The surface that this binder covers on AdhR, an HTH-type transcriptional regulator from Bifidobacteriaceae, is built mainly from helices, with strands along one edge. Arginines give one end of it a positive charge, while the other offers tyrosine rings, an isoleucine and a lysine. The binder is a 64-residue minibinder with three helices. All structures and outcomes described here are computed: they express the predicted quality of an interface, and none has been checked by experiment.

Target sequence: MTYTIRQVATQFHMQPSTLRYYEEQGLLTNVDRTETGQRVYEDCHLNRLRAICCFKNAGMTIDDLKKFFVYESNEPEHIDEILDLLESRRESLDEQRRALDEAAMHVQRKLHYYTDIKHAIDSGGEMPDWANYKTRAYSIDC

Starting binder sequence: PSLPEQIEDSLRSIIRILADDDGDGATPEETLAEIEMFSRNFLYYVSQGHTPDEAMDIVLVYGQ

In silico complex, binder last:
Amino acid sequence: MTYTIRQVATQFHMQPSTLRYYEEQGLLTNVDRTETGQRVYEDCHLNRLRAICCFKNAGMTIDDLKKFFVYESNEPEHIDEILDLLESRRESLDEQRRALDEAAMHVQRKLHYYTDIKHAIDSGGEMPDWANYKTRAYSIDC
Amino acid sequence: PSLPEQIEDSLRSIIRILADDDGDGATPEETLAEIEMFSRNFLYYVSQGHTPDEAMDIVLVYGQ
Repeated sequence: MTYTIRQVATQFHMQPSTLRYYEEQGLLTNVDRTETGQRVYEDCHLNRLRAICCFKNAGMTIDDLKKFFVYESNEPEHIDEILDLLESRRESLDEQRRALDEAAMHVQRKLHYYTDIKHAIDSGGEMPDWANYKTRAYSIDC
Repeated sequence: PSLPEQIEDSLRSIIRILADDDGDGATPEETLAEIEMFSRNFLYYVSQGHTPDEAMDIVLVYGQ
């Protein structure tokens, strides 16, 4: 099945300029053109874009992606480089997860605090003190 | 390549990427405005200490 640049950009929530950039950078290859010069994407390109998005969400830079796809094309000679790259990404993801959990905790403390402020305003009662909320621990469901 | 050469290559790439007519309906005026905006943003990020490659990624992938 074939797709236009506009269809692919919409499906992946990207701008067409991003897809052209990926092609210029070698992350997308063998993109055909119509007689009028319009790009024709195929299922193999969409599969590559899904991989690009997955690795980008895992924190790989565009340069990391270039390296990974080069290494993948000749795995026996680059197995140690592949393992080092993936381990570095795992460590970075672990750090990001810890930071996200801490940020989520802060948001939960603020939600609790401002919910109690609303109740105090609605009832005419005593205003809560942030000091009682700023260190609370909440369960992060997952 | 030297830093000035990398910057020039990146600016030429911005023009090439944005001017490539895929039938997405942009007018010449809209295309020129995008080229100017992306080039200005790219130069801003280089001025903030990013490499040209990093600045290109910021502008073209992350939409800055």

In the starting model, the binder's first helix lies against target Arg20, Tyr21 and Glu24. The acidic loop that follows meets target Arg20, Arg33 and Arg39, and the third helix covers target Thr18, Tyr21, Lys56 and Ile62. Each design makes one mutation in the incumbent, the best binder up to that point, and is judged against it.

The first design, Asp22Trp, is computed to be unfavorable. Binder Asp22 sits in the acidic loop, where it forms salt bridges with target Arg20 and Arg39 and rests against Ile5. With tryptophan there, the binder cannot be placed reliably on the target. A bulky neutral ring is presumably a poor substitute for a carboxylate between arginines, and the starting design remains the incumbent.

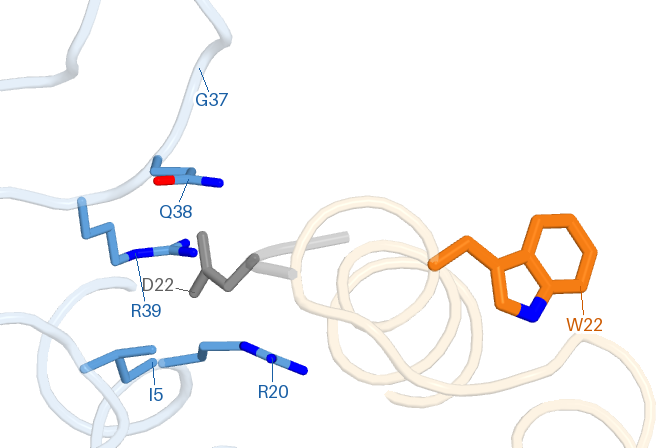
Asp22Trp is laid onto the earlier design's pose, with the old side chain in gray, the new one in orange and target residues, including Ile5, Arg20 and Arg39, in blue. Here and below, any dashes link polar atoms that lie close in one sampled model; the discussion ignores those that don't recur across predictions.

Ser13Arg, in the first helix, is computed to be strongly favorable. The serine's hydrogen bond to target Glu24 becomes a salt bridge, although binder Ile17 stops packing against that glutamate. Arginine can donate hydrogen bonds as serine does, and it adds reach and a complementary charge, which probably accounts for the gain. This design becomes the incumbent.

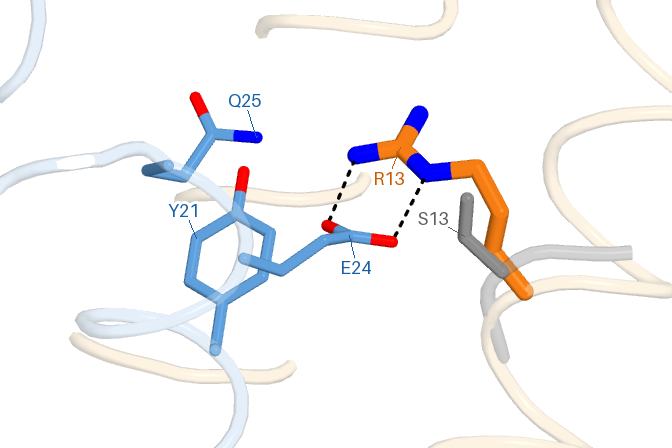
Ser13Arg is shown with target Tyr21, Glu24 and Gln25.

Farther along the same helix, Leu18Tyr is computed to be strongly unfavorable. The leucine only grazes target Ser17 and Arg20, whereas the tyrosine lies against Ser17 and hydrogen bonds to it. Elsewhere, packing is lost between binder Asp22 and target Arg39, and between binder Gln64 and target Gln15. The large ring may win its local contacts at the expense of the wider fit. Leucine stays.

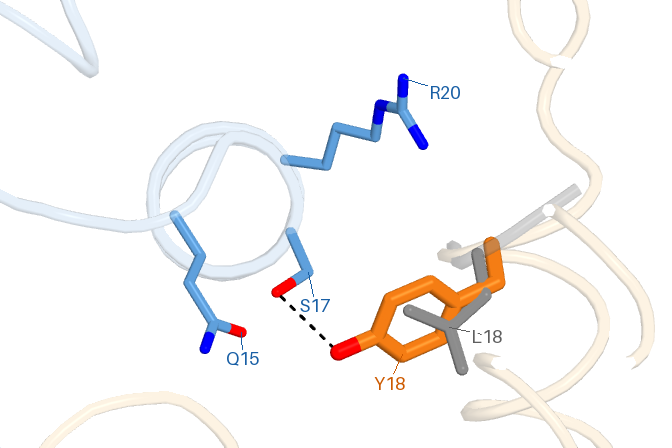
Leu18Tyr appears beside target Gln15, Ser17 and Arg20.

The computed effect of Asp22Glu is unfavorable, and the aspartate is retained. The charge is unchanged, yet the glutamate holds no lasting contact with the target. Gone are the salt bridges to target Arg20 and Arg39, the hydrogen bond to the Arg39 backbone and the packing on Ile5. Neighboring contacts rearrange, with binder Asp20 gaining a backbone hydrogen bond to target Arg39 and binder Ile17 losing its own to target Arg20. The site appears to select for length as well as charge.

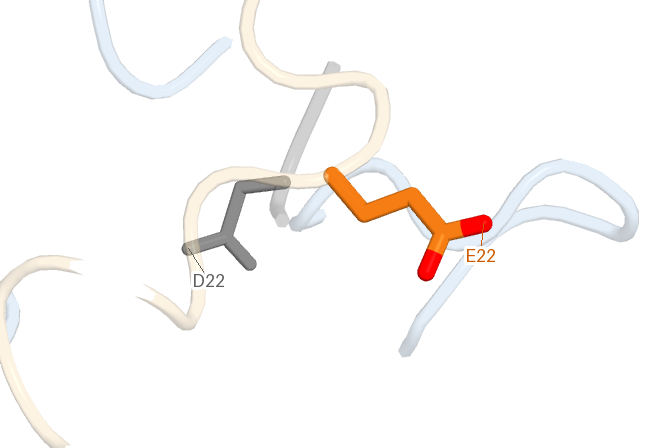
Asp22Glu is shown with the old binder laid onto the new pose and no target residue near enough to draw.

In the third helix, Val61Trp is computed to be highly unfavorable. The valine nestles among target Tyr21, Tyr22, Lys56 and Ile62, whose rings and aliphatic carbons suit a small nonpolar group. The tryptophan design yields no dependable bound arrangement and is set aside. A likely reason is that an indole needs more room than this hollow provides.

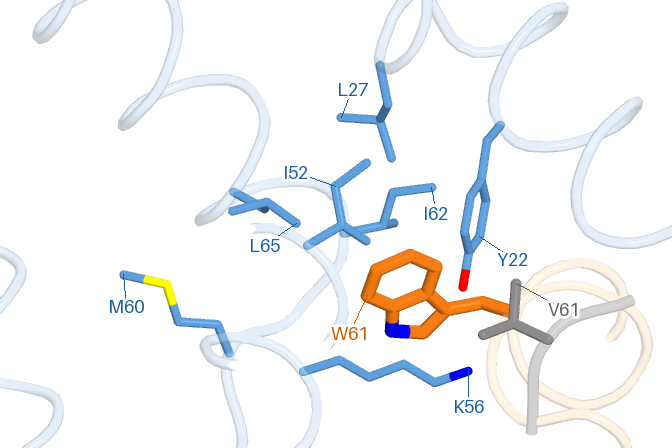
Val61Trp is drawn among target residues that include Tyr22, Lys56, Met60 and Ile62.

Asp57Met, a turn earlier in that helix, is computed to be unfavorable by a wide margin. The aspartate hydrogen bonds to target Tyr21 and leans on Ile62; methionine keeps only the contact with Ile62. Binder Val61 also loses touch with that isoleucine, and packing against target Arg39 and Gln15 lapses. The bond to the tyrosine may help to position the whole helix, a task for which a thioether is poorly equipped.

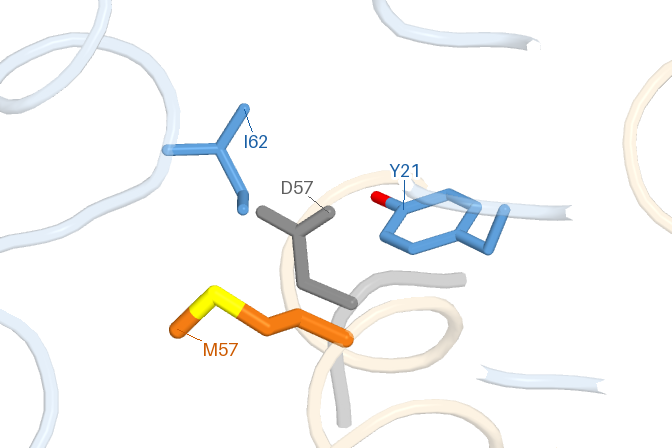
Asp57Met is shown with target Tyr21 and Ile62.

For Asp57Leu, the computed result is strongly unfavorable. No trustworthy pose emerges, so the leucine's contacts cannot be described. Like methionine, it offers a nonpolar surface in place of the carboxylate that bonds to target Tyr21. Together the two designs suggest that the polar interaction matters more here than extra hydrophobicity beside target Ile62, and the incumbent keeps Asp57.

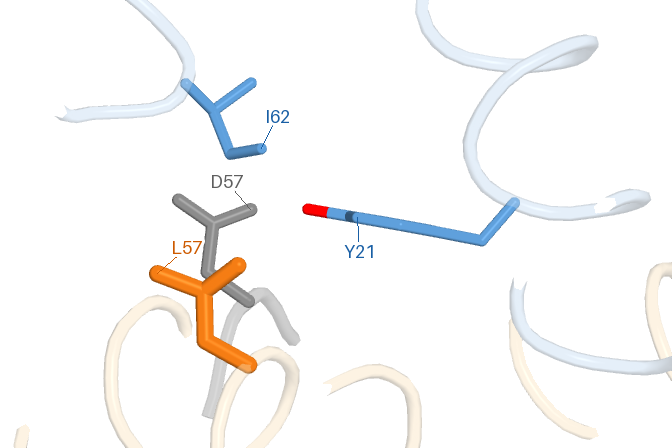
Asp57Leu appears next to target Tyr21 and Ile62.

The design carrying Met56Phe is computed to be very unfavorable. In the incumbent, this third-helix methionine lies against target Tyr21. Aromatic rings often pair well, but with phenylalanine the model finds no convincing placement for the binder. A flexible, unbranched chain can perhaps follow the tyrosine's surface where a rigid ring cannot, and the methionine remains.

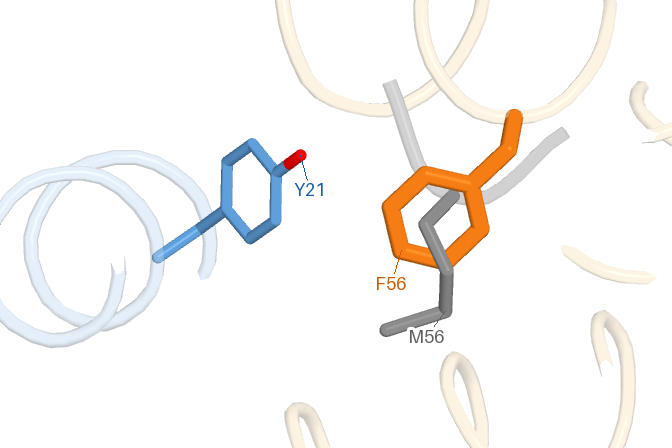
Met56Phe is shown beside target Tyr21.

Phe38Tyr, in the second helix, is computed to be roughly neutral. The phenylalanine makes only glancing contact with target Ser17, and the added hydroxyl forms a hydrogen bond to it. Such a bond may do little more than replace those that both groups would otherwise make with water. The mutation is not carried forward.

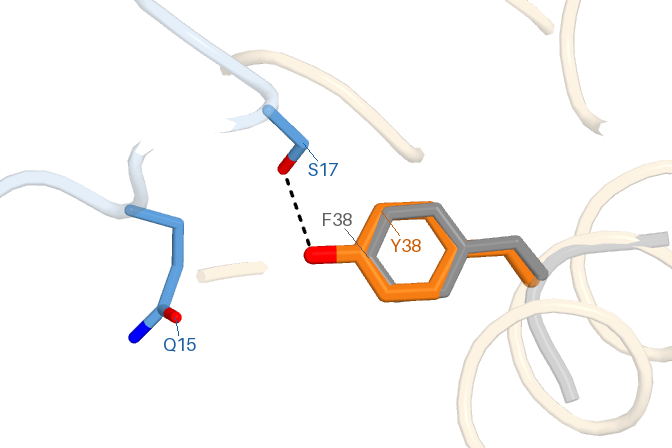
Phe38Tyr is drawn with target Gln15 and Ser17.

Leu18Val is computed to be favorable. Where the leucine merely brushed the target, the valine makes a backbone hydrogen bond to target Arg20. Target Ser17 also gains a hydrogen bond from binder Glu34 and packing from binder Phe38 and Leu60. A smaller side chain may let the helices settle closer, which would fit the poor result with tyrosine. The packing on target Arg39 and Gln15 that Leu18Tyr lost is lost here too, so that loss alone cannot explain the earlier outcome. The new incumbent is Ser13Arg/Leu18Val.

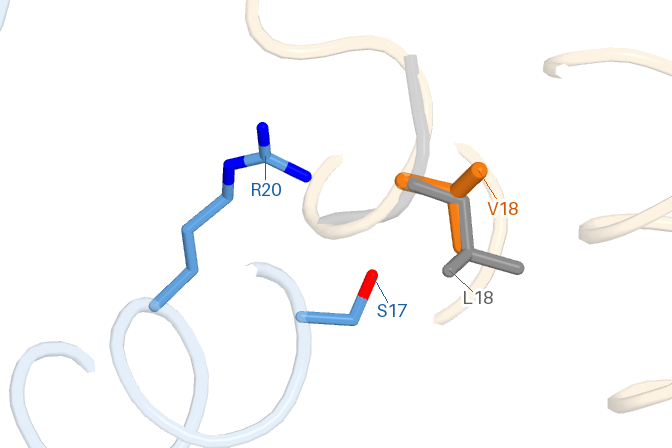
Leu18Val is shown with target Ser17 and Arg20.

Within the acidic loop, Asp21Asn is computed to be unfavorable. Neither side chain engages the target much: the aspartate skims target Gly37, and the asparagine skims Arg20. However, binder Asp22 loses its salt bridge to target Arg39, binder Val18 its backbone bond to target Arg20, and binder Leu60 its packing on target Ser17, while binder Ile17 regains target Glu24. Asp21, which is kept, may act indirectly by shaping the loop or adding to its negative charge.

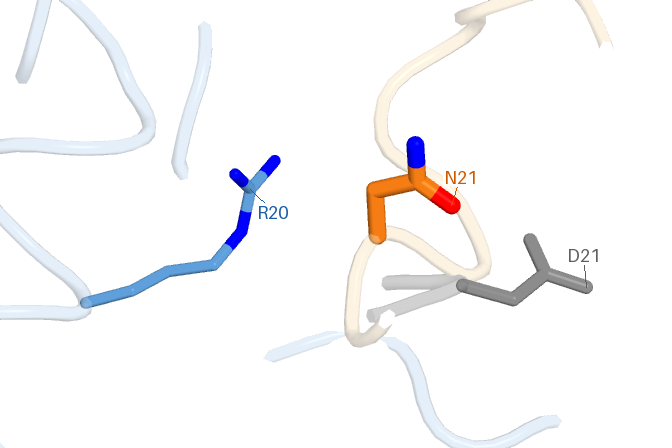
Asp21Asn appears near target Arg20.

Ile17Gln, in the first helix, has a strongly unfavorable computed effect. The isoleucine rests against target Ser17 and Tyr21 while its backbone hydrogen bonds to Arg20. Glutamine leaves the binder's position uncertain and is not adopted. Its backbone could in principle make the same bond, so the likelier cause is the exchange of a branched hydrocarbon for a polar amide beside the tyrosine ring.

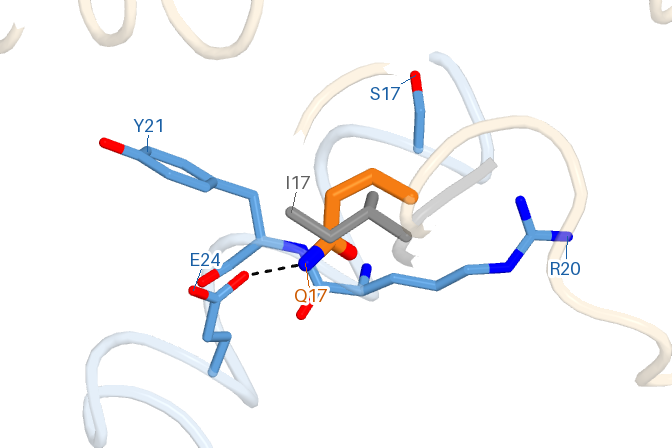
Ile17Gln is shown among target Ser17, Arg20, Tyr21 and Glu24.

At the same position, Ile17Tyr is computed to be unfavorable. The new tyrosine preserves the backbone bond, spreads over target Ser17, Arg20, Tyr21 and Glu24, and hydrogen bonds to Glu24. Binder Asp22 also recovers its packing on target Arg39. Against this, binder Asp20 loses its salt bridge to target Arg33, and binder Phe38 and Leu60 come away from target Ser17. The ring seems to supply useful nonpolar surface while displacing its neighbors, and isoleucine stays.

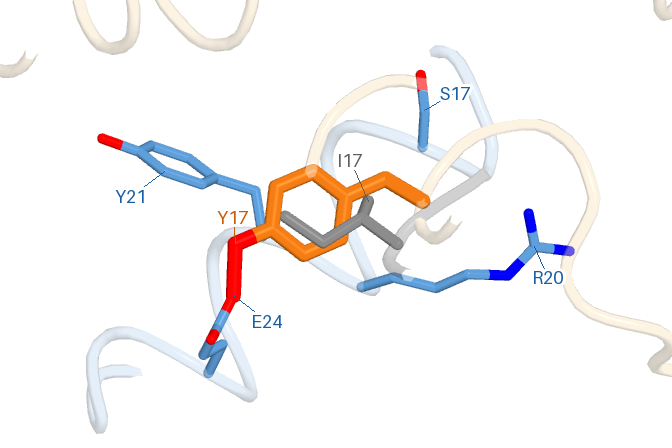
Ile17Tyr is drawn with target Ser17, Arg20, Tyr21 and Glu24.

Thr51Ser is computed to make essentially no difference. The position lies in the loop before the binder's third helix, and neither threonine nor serine has a persistent contact with the target. Removing a methyl group there would be expected to matter little, and the incumbent stands.

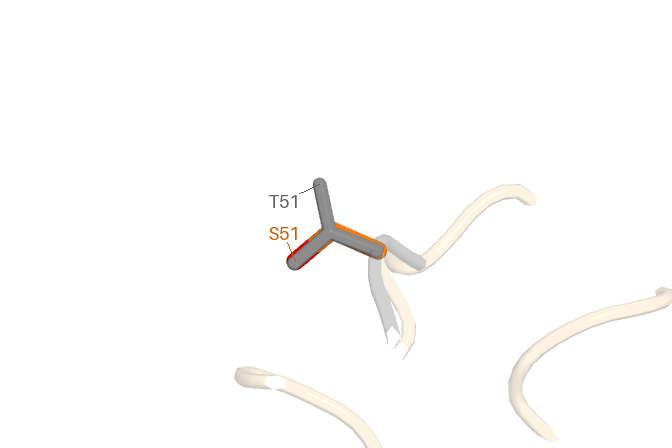
Thr51Ser is shown with no target residue close enough to be drawn.

With Leu60Phe, in the third helix, the computed outcome is favorable. Phenylalanine has the same partners as leucine, lying against target Ser17 and Tyr21 with a backbone hydrogen bond to Thr18. Around it, binder Asp57 adds a backbone bond to target Tyr21, and binder Ile17 trades contact with target Ser17 for Glu24. The broader, aromatic side chain probably fills the same space more completely. Ser13Arg/Leu18Val/Leu60Phe takes over as the incumbent.

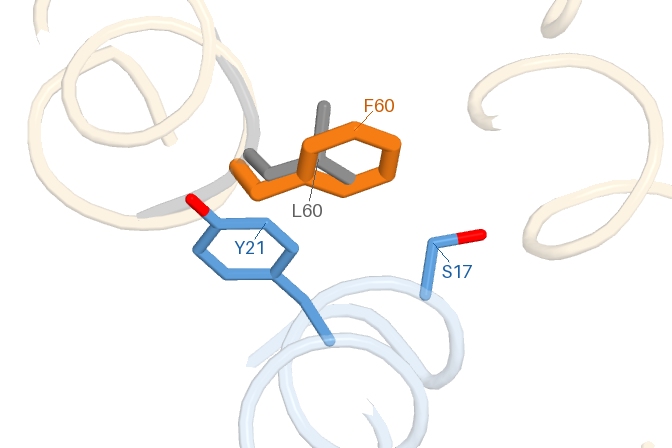
Leu60Phe appears with target Ser17 and Tyr21.

Arg13Phe is computed to be unfavorable. The arginine's salt bridge to target Glu24 gives way to packing against Tyr21 and Glu24. Binder Arg16 now pairs with the glutamate and binder Asp20 touches target Arg20, but binder Asp24 parts from target Pro16. The new contacts apparently fall short of a positive charge at position 13, in keeping with the advantage of arginine over serine, and Arg13 is retained.

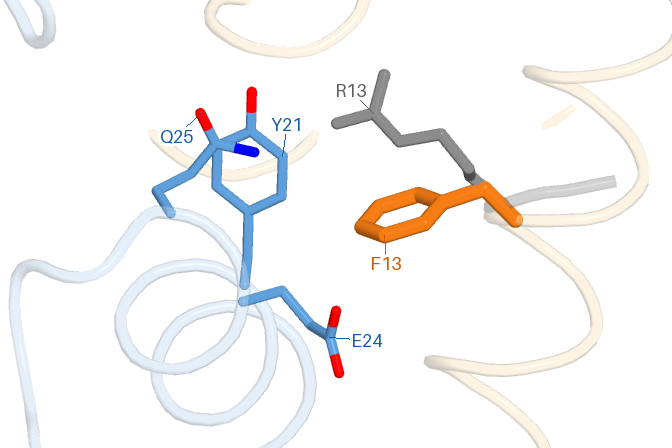
Arg13Phe is shown beside target Tyr21, Glu24 and Gln25.

The mutation Phe60Ala is computed to be strongly unfavorable. Alanine keeps the backbone bond to target Thr18 and some contact with Tyr21, but no longer reaches Ser17. Binder Phe38 also leaves that serine, and binder Ile17 stops packing against target Arg20 and Glu24, which pick up contacts from binder Asp20 and Arg16, respectively. The ranking of alanine, leucine and phenylalanine follows their size, suggesting that nonpolar bulk here supports the surrounding interface.

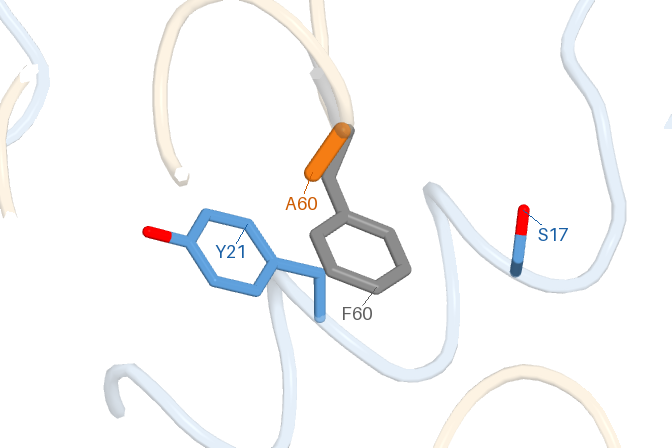
Phe60Ala is drawn with target Ser17 and Tyr21.

Ile17Glu is computed to be highly unfavorable. In the incumbent, the isoleucine lies across target Arg20, Tyr21 and Glu24; with glutamate, no well-defined complex is predicted. Although a carboxylate might pair with the arginine, it would also sit near the target's own glutamate and be costly to shield from water. As with glutamine, the loss of nonpolar packing is a plausible cause.

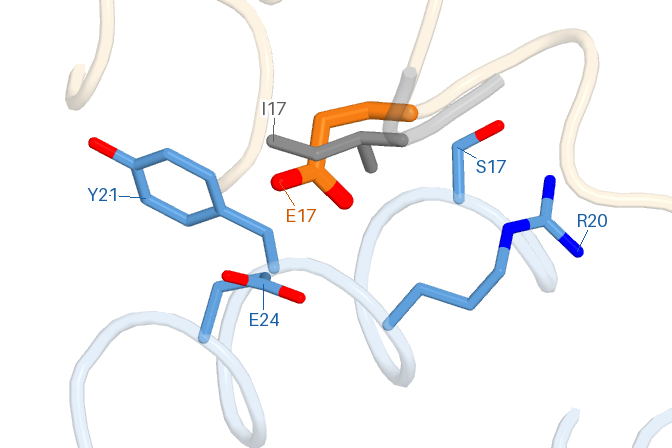
Ile17Glu appears among target Ser17, Arg20, Tyr21 and Glu24.

The best design overall is Ser13Arg/Leu18Val/Leu60Phe. It is computed to be far more favorable than the start, and its interface is predicted with confidence.

Final binder sequence: PSLPEQIEDSLRRIIRIVADDDGDGATPEETLAEIEMFSRNFLYYVSQGHTPDEAMDIVFVYGQ

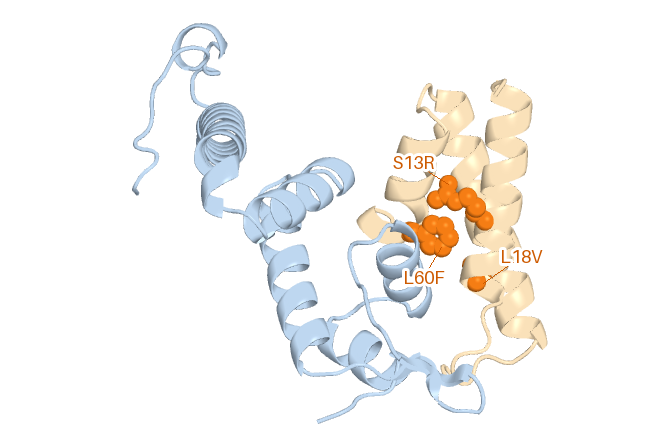
The whole final complex shows the target in pale blue and the binder in pale orange, with the side chains changed by Ser13Arg/Leu18Val/Leu60Phe as orange spheres.

On this surface of AdhR, the predictions favor a binder that matches the charged groups and fits closely around target Tyr21. For charge, they favor arginine at binder position 13, opposite target Glu24, and a loop whose Asp20, Asp22 and Asp24 meet target Arg20, Arg33 and Arg39. Position 22 does best with the short reach of aspartate, and binder Asp21 is worth keeping despite its scant contact. Around the tyrosine, the preferred binder residues are a branched, nonpolar Ile17, a flexible Met56, a hydrogen-bonding Asp57, an aromatic Phe60 and a compact Val61. A small Val18 appears to help the other helices close on target Ser17.

The predictions argue against large rings at binder positions 17, 18, 22, 56 and 61, glutamine or glutamate at 17, nonpolar replacements at 13 and 57, and a small side chain at 60. They also give little reason to pursue an extra hydrogen bond for its own sake: tyrosines at 17, 18 and 38 each make one without improving the design. A new contact is best judged together with what it does to the rest of the modelled interface.